Minibinder variants against Kocuria ThiS

The target is the thiamine biosynthesis protein ThiS from Kocuria.

Target sequence: MTTDPTTTPPAPSPGPGTSSTPTATVNGSPVPVREGLTLRDMVSELTGRELTARGTSADGAPLGIAVAVDDAVVPRSLWATTPVTAGQGVEIVTAVQGG

Starting binder sequence: SPNVYAMSDPEIVKYLEDIAYEIVEKLKGTISEGEMRAIMRRVLKLFKELYKVLNLPDGAISEKEKKRRAKELIDAAKRILAAA

Structure prediction before any mutation:
Amino acid sequence: MTTDPTTTPPAPSPGPGTSSTPTATVNGSPVPVREGLTLRDMVSELTGRELTARGTSADGAPLGIAVAVDDAVVPRSLWATTPVTAGQGVEIVTAVQGG
Amino acid sequence: SPNVYAMSDPEIVKYLEDIAYEIVEKLKGTISEGEMRAIMRRVLKLFKELYKVLNLPDGAISEKEKKRRAKELIDAAKRILAAA
Repeated sequence: MTTDPTTTPPAPSPGPGTSSTPTATVNGSPVPVREGLTLRDMVSELTGRELTARGTSADGAPLGIAVAVDDAVVPRSLWATTPVTAGQGVEIVTAVQGG
Repeated sequence: SPNVYAMSDPEIVKYLEDIAYEIVEKLKGTISEGEMRAIMRRVLKLFKELYKVLNLPDGAISEKEKKRRAKELIDAAKRILAAA
């Protein structure tokens, strides 16, 4: 049925928020976050680069970027185990962008 | 100790990342999350200063001066690690 039995609901079945997932920010722009999203996933999706599951430098290819969550740097080797949750601010800093 | 003057720009960035990782490993489980965040905020400033140096236009400073400034930032991160 379409409505609450107590009153004609002013809102549909979804709660007071939107039906979209919660968001974090990346360099000030909103990005949807999903259950299980890690920094590694986020960086890979935003840069288009494949990253190892362990964040190790076994292949030896430096990315030239640094990532911070809420103004605190997270080293690359920890990205795969660092969740991104709603309300967090992520900053991606790259040497290539400035030069 | 590694020679910053022999490193490429991406290698210098990776070196700073490795120091940041060592700081986390040394201190995790011994300090509060707030204390760790404060330390890693200081490290972020070092990354931002490093990128300012590495992104300077060609000819703005000599290659030797660029590496000297980068080494200062690496050494500052090493002092944070040593004090940890």

All structures and binding outcomes here are predicted by computation, and none has been measured.

With M40H, the binder may well bind less avidly than the starting design. Its Met40, in helix 2, rests against target Ala72 and Val73, whereas the histidine variant cannot be placed reliably. A polar ring probably suits this nonpolar patch less well than methionine. The swap is dropped.

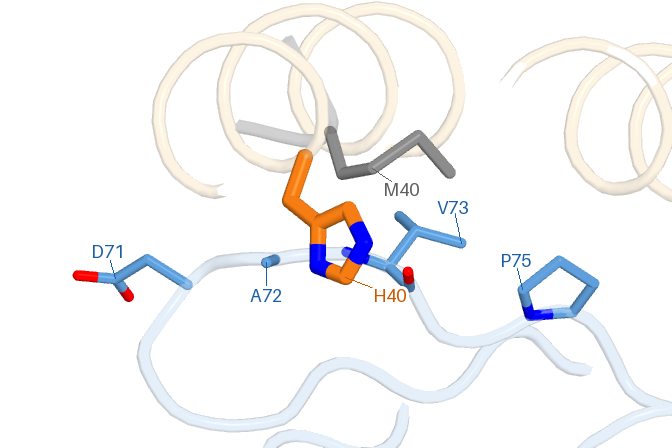
M40H, laid onto the earlier pose near target Ala72 and Val73, with the old side chain gray, the new one orange and target residues blue. Dashes in these pictures mark polar contacts in a single prediction; only those that persist from model to model count as bonds in the text.

Introducing E17D into helix 1 greatly raises predicted affinity. Binder Glu17 simply lies against target Arg76. Asp17 forms a salt bridge with that arginine, hydrogen-bonds to its backbone and touches target Pro75, while binder Val43 gains contact with target Val73. The shorter side chain seems to position the same charge better. This becomes the best design so far.

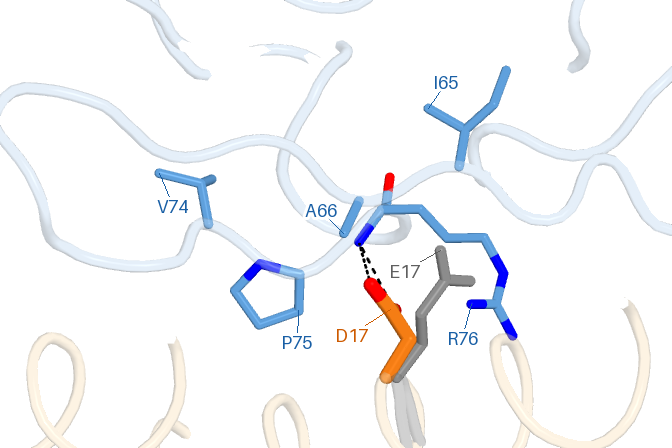
E17D beside target Pro75 and Arg76.

Following P10W, R41M and V43D, the modelled complex shows severely impaired binding. Binder Trp10 reaches beyond target Pro62 to Gly64 and Ala95, and Met41 meets target Ala72, but Asp43 loses valine's contact with target Val73. The pose shifts, and binder Val13 leaves target Gly64. Added bulk or a charge facing a nonpolar patch could be responsible. None of the swaps is kept.

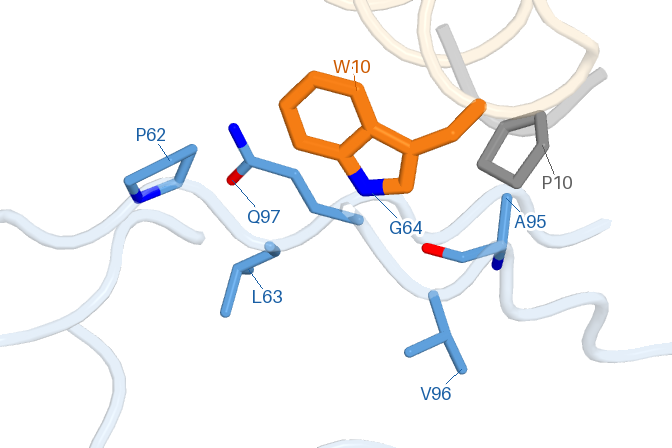
P10W near target Pro62, Gly64 and Ala95, with the old binder laid onto the new pose.

With P10N, D17M and Y21L in place, the binder is predicted to fall far short of the best design so far. No dependable pose emerges. The replaced helix 1 residues contact target Pro62 and the stretch from Pro75 to Leu78. Methionine cannot keep the salt bridge to target Arg76, which may contribute, though the swaps are not separated. All are dropped.

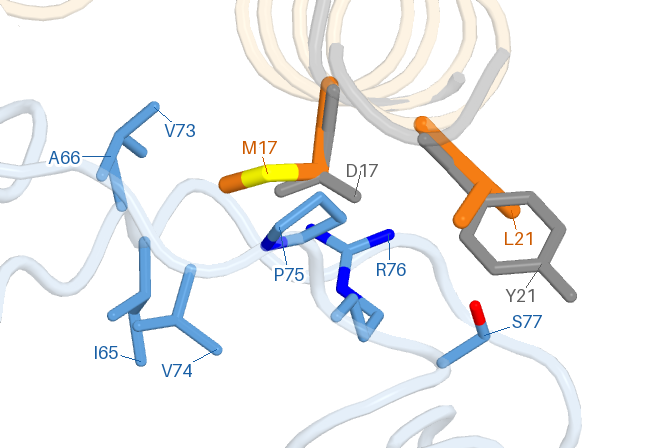
D17M and Y21L near target Pro75, Arg76 and Ser77.

With E11K, the binder is expected to bind much as before. Its Lys11, in helix 1, leans on target Pro62, which glutamate only grazes, while binder Tyr51 loses hydrogen bonds to the backbone of target Gly64 and Val93. The sign of the charge here seems to matter little, and Glu11 stays.

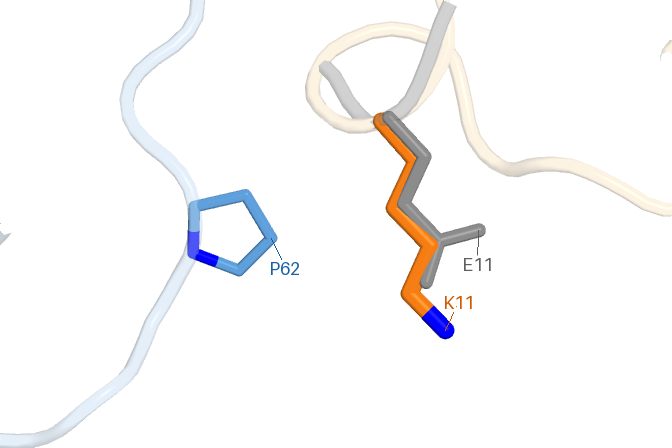
E11K beside target Pro62.

Introducing R37K into helix 2 lowers predicted affinity. Binder Arg37 hydrogen-bonds to the backbone of target Asp70 and lies against Ala72, while lysine keeps only a faint contact with that alanine. Preserving the charge is apparently not enough, although the lost contacts need not be the cause. Arg37 stays.

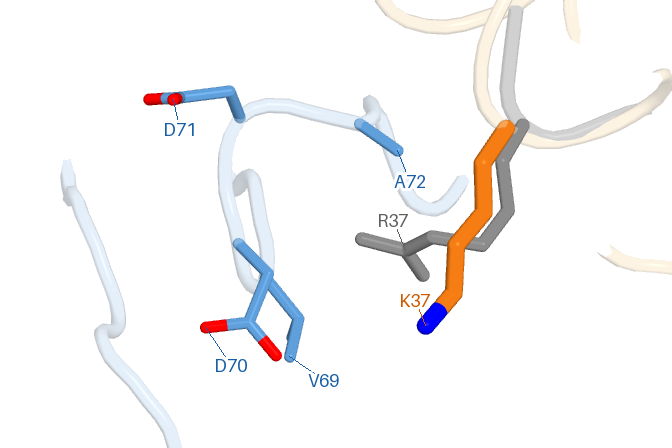
R37K near target Asp70 and Ala72.

Following A20L, the complex shows much weaker computed binding. Binder Ala20, in helix 1, just brushes target Val73 and Pro75, and leucine presses against both. Binder Met40 loses its contact with target Pro75, though Asn55 gains a hydrogen bond to the backbone of target Val96. Leucine may crowd a space where the helices need to lie close to the target. The swap is dropped.

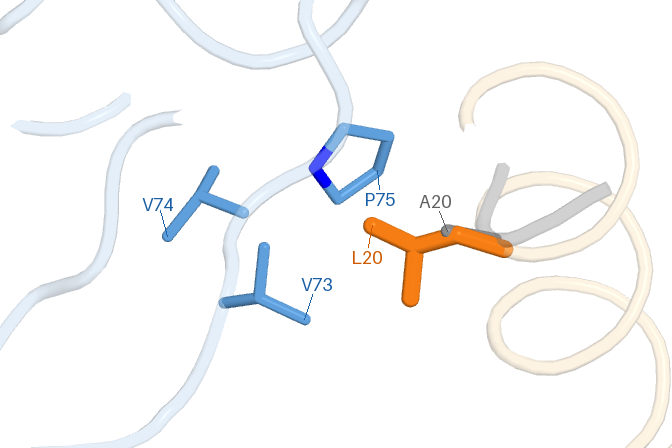
A20L beside target Val73 and Pro75.

With Y51T in place, the binder is predicted to outbind the best design so far. Its Tyr51, in helix 2, hydrogen-bonds to the backbone of target Gly64, Ala66 and Val93. Threonine gives up those bonds but still lies against target Val93, Thr94 and Ala95. Binder Val13 now reaches target Ile65, Leu54 meets target Ala95, and Asn55 bonds to the backbone of target Thr94. The smaller residue plausibly lets its neighbours settle closer. Y51T is carried forward with E17D.

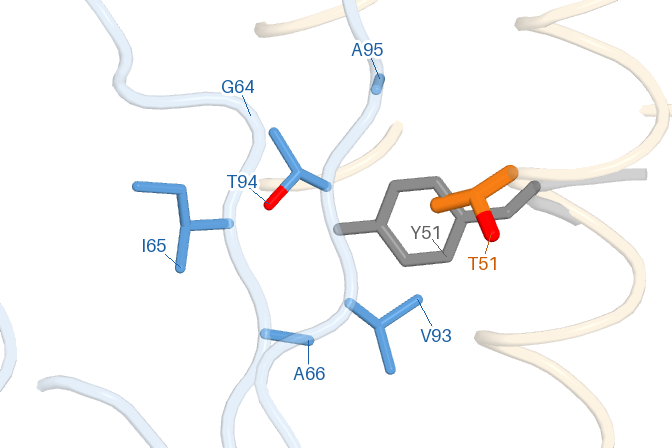
Y51T among target Gly64, Ala66, Val93, Thr94 and Ala95.

With V24I, R41W and N55Q, the binder is expected to bind far less avidly. Its Ile24 keeps valine's contact with target Pro75, and Trp41 reaches target Val73. Gln55, however, merely skims target Gln97, without asparagine's hydrogen bonds to the backbone of target Thr94 and Val96. Binder Met40 also loses a backbone bond to target Val73. These losses may explain the result, but no swap is isolated and none is kept.

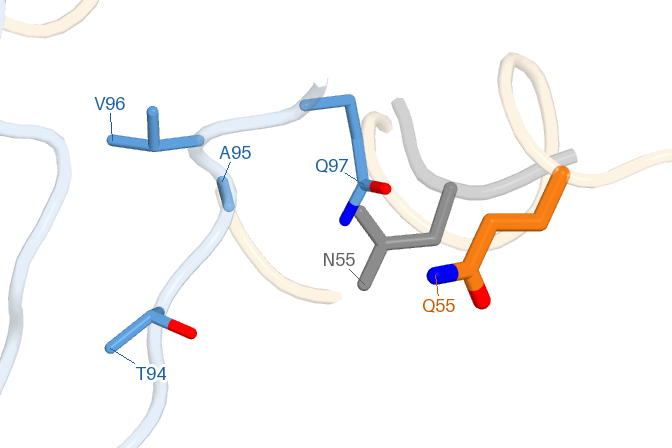
N55Q beside target Thr94 through Gln97.

Introducing D17E, R41K and F47Y sharply lowers predicted affinity. Binder Glu17 retains the salt bridge to target Arg76 but loses the backbone hydrogen bond and the close fit against Pro75. Binder Lys41 settles against target Asp71 and Ala72, and Tyr47 covers target Ala66 and Val73 as phenylalanine does. Undoing E17D is a likely cause, given its effect alone, though a hydroxyl on a nonpolar patch may also cost something. The set is dropped.

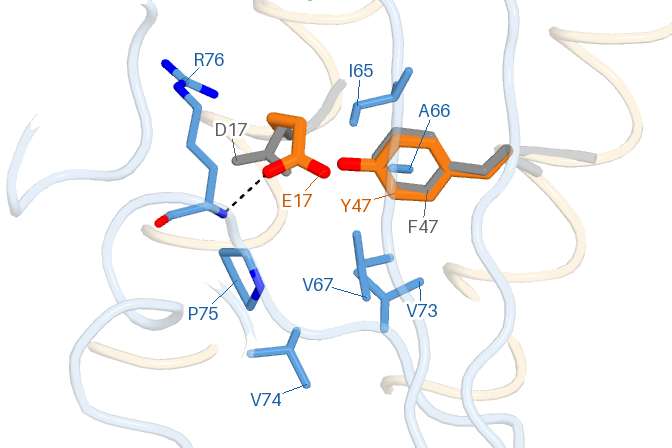
D17E and F47Y near target Ala66, Val73 and Arg76.

Following R41K alone, the modelled complex shows essentially unchanged binding. Binder Arg41, in helix 2, makes only glancing contact with target Asp71 and Ala72, and lysine rests on that aspartate. This suggests R41K does not by itself explain the previous result. Arg41 stays.

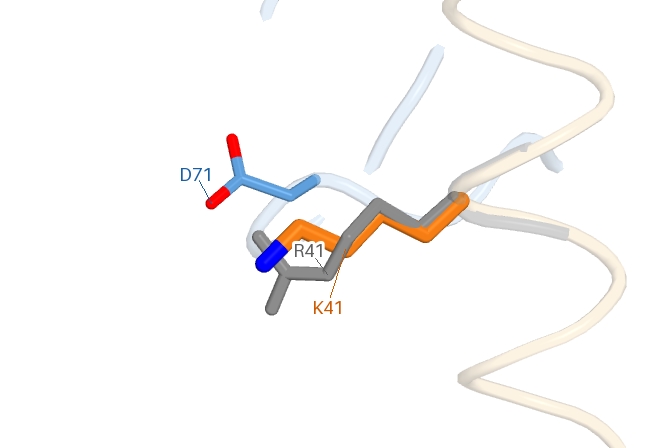
R41K beside target Asp71.

With R41E in place, the binder appears in prediction to match the best design so far. Its Glu41 also rests against target Asp71, despite their like charges. Since either charge is tolerated, this position probably contributes little. The swap is not kept.

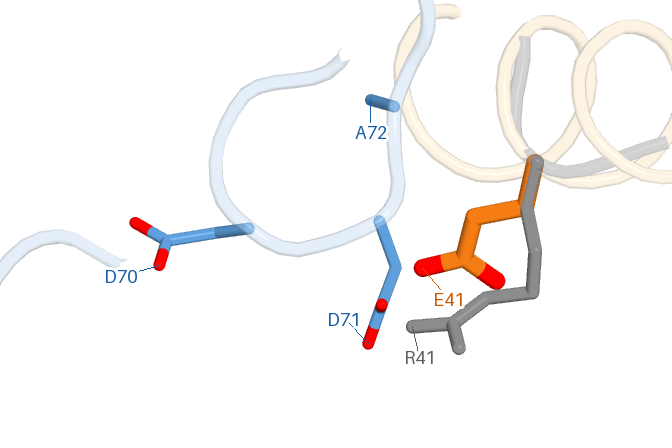
R41E near target Asp70, Asp71 and Ala72.

With V13Y, F47W and N55M, the binder is predicted to bind much less avidly. Its Tyr13 adds target Ala66 and Ala95 to valine's contacts, and Trp47 stays over target Ala66 and Val73. Met55 touches target Ala95 and Gln97 but lacks asparagine's hydrogen bonds to the target backbone. Larger rings may hold the helices away, or the missing bonds may matter more. All the swaps are dropped.

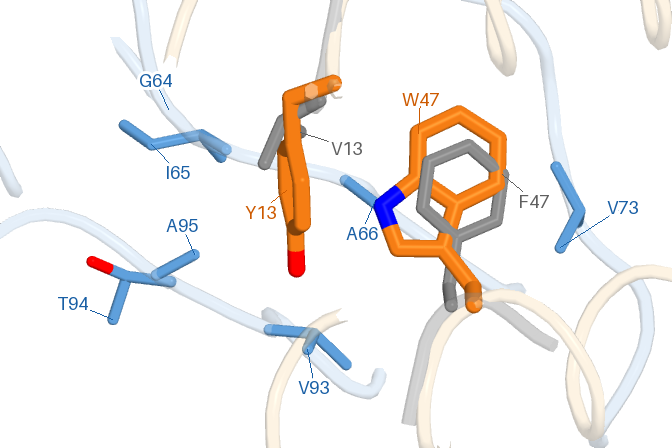
V13Y and F47W near target Gly64, Ala66, Val73 and Ala95.

Introducing P10E, D17E and M40F greatly lowers computed affinity. The variant has no trustworthy pose, so its contacts cannot be read. The swaps disturb residues that meet target Pro62, Arg76 and Val73, respectively. Earlier single swaps make positions 17 and 40 plausible suspects. Nothing is carried forward.

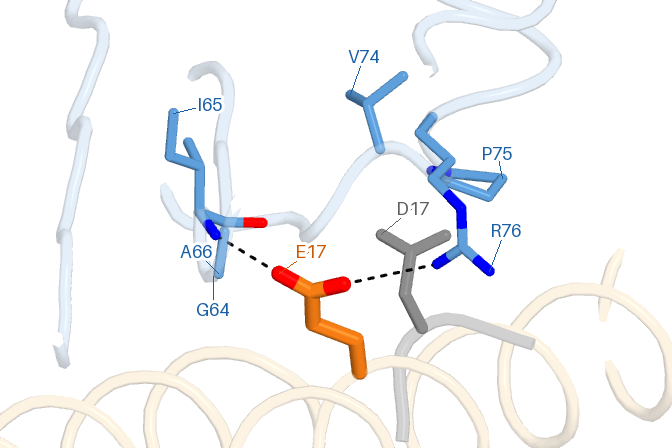
D17E near target Pro75 and Arg76.

Following D58G, the complex shows about the same predicted binding. This binder loop position hardly reaches target Gly99 with either residue, so the side chain probably adds little to the interface. Asp58 stays.

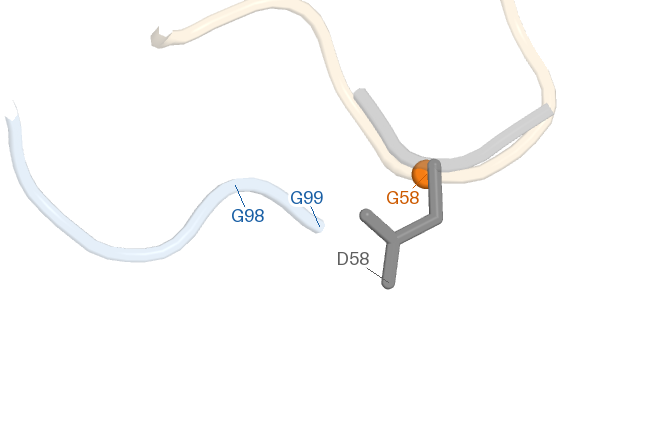
D58G near target Gly98 and Gly99.

With R37L in place, the binder is expected to roughly match the best design so far. Leucine loses arginine's hydrogen bonds to the backbone of target Val69 and Asp70, and only grazes Ala72. Those bonds therefore look dispensable here, and the contacts do not explain why lysine fares worse in the earlier design. Arg37 is retained.

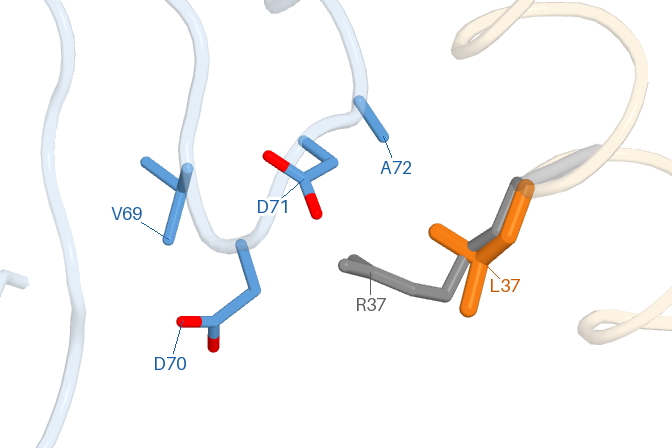
R37L near target Val69, Asp70 and Ala72.

With K14D, D18Y and K48R, the binder may well bind more avidly, according to the prediction. Its Lys14, in helix 1, lies against the like-charged target Arg76. Asp14 forms a salt bridge there instead, touches target Pro62 and Leu63, and hydrogen-bonds to the backbone of Leu63 and Gly64. In helix 2, Arg48 keeps lysine's salt bridge to target Glu91 and adds one to Asp71. Binder position 18 has no lasting contact either way, and Thr51 and Leu54 lose touch with target Ala95. Better charge pairing is a likely explanation, though no single swap can be credited. All three are carried forward.

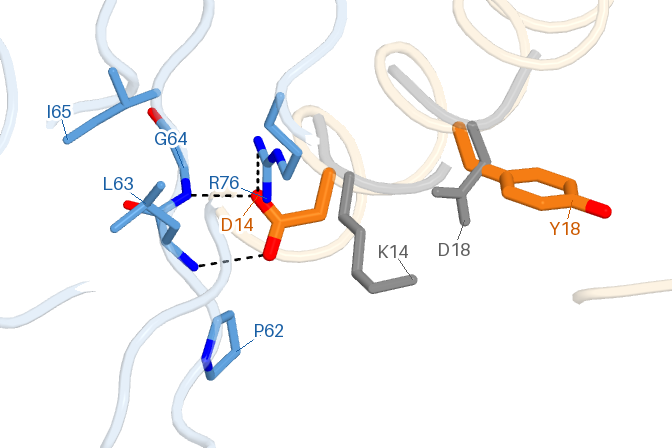
K14D and D18Y, with target Pro62, Leu63, Gly64 and Arg76.

Introducing D9F, A20S and V43F leaves predicted affinity about where it is. Binder Phe9 lies along target Gly98 and Gly99 and makes a backbone hydrogen bond to Gly98, which aspartate scarcely reaches. Ser20, like alanine, only brushes target Val73 and Pro75, and Phe43 keeps the contact with target Val73. Added contacts with the target's presumably flexible tail may be worth little, or the swaps may offset each other. They are not kept.

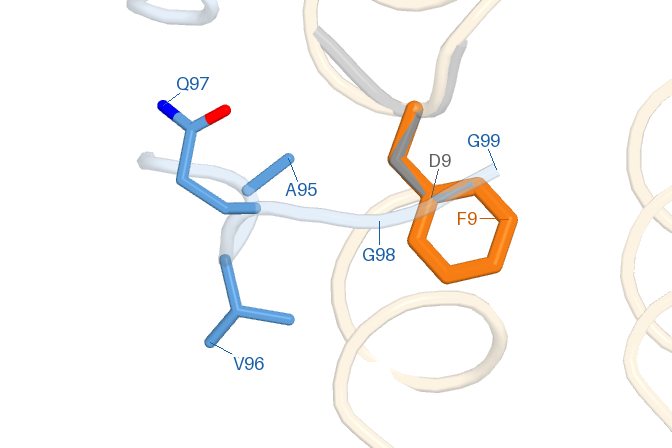
D9F near target Ala95 through Gly99.

The best design overall carries K14D, E17D, D18Y, K48R and Y51T. It has a confidently modelled interface and is predicted to bind far better than the start.

Final binder sequence: SPNVYAMSDPEIVDYLDYIAYEIVEKLKGTISEGEMRAIMRRVLKLFRELTKVLNLPDGAISEKEKKRRAKELIDAAKRILAAA

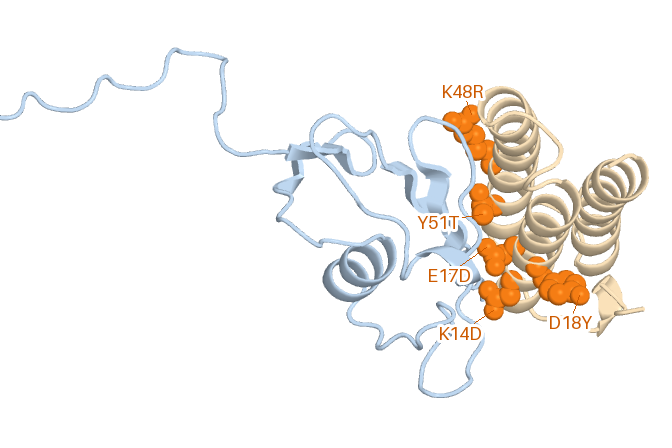
The final complex, with the target pale blue, the binder pale orange and side chains that differ from the start as orange spheres.

The predictions favor short acidic side chains on helix 1 that engage target Arg76 and nearby backbone, most clearly Asp17 and probably Asp14. On helix 2, they favor nonpolar Met40, Val43, Leu44 and Phe47 around target Val73, and a compact Thr51 against target Val93 and Thr94. The preferred design also has Arg48 bridging target Asp71 and Glu91, Asn55 bonding to the target backbone, Pro10 on target Pro62 and Tyr21 on target Pro75, though none of these is tested alone. Binder positions 11, 41 and 58 tolerate the single swaps tried, and position 37 accepts leucine but fares worse with lysine. The predictions argue against lengthening Asp17, placing leucine at position 20 or histidine at 40, and, less certainly, against a charge at 43 or larger rings at 10, 13 and 47.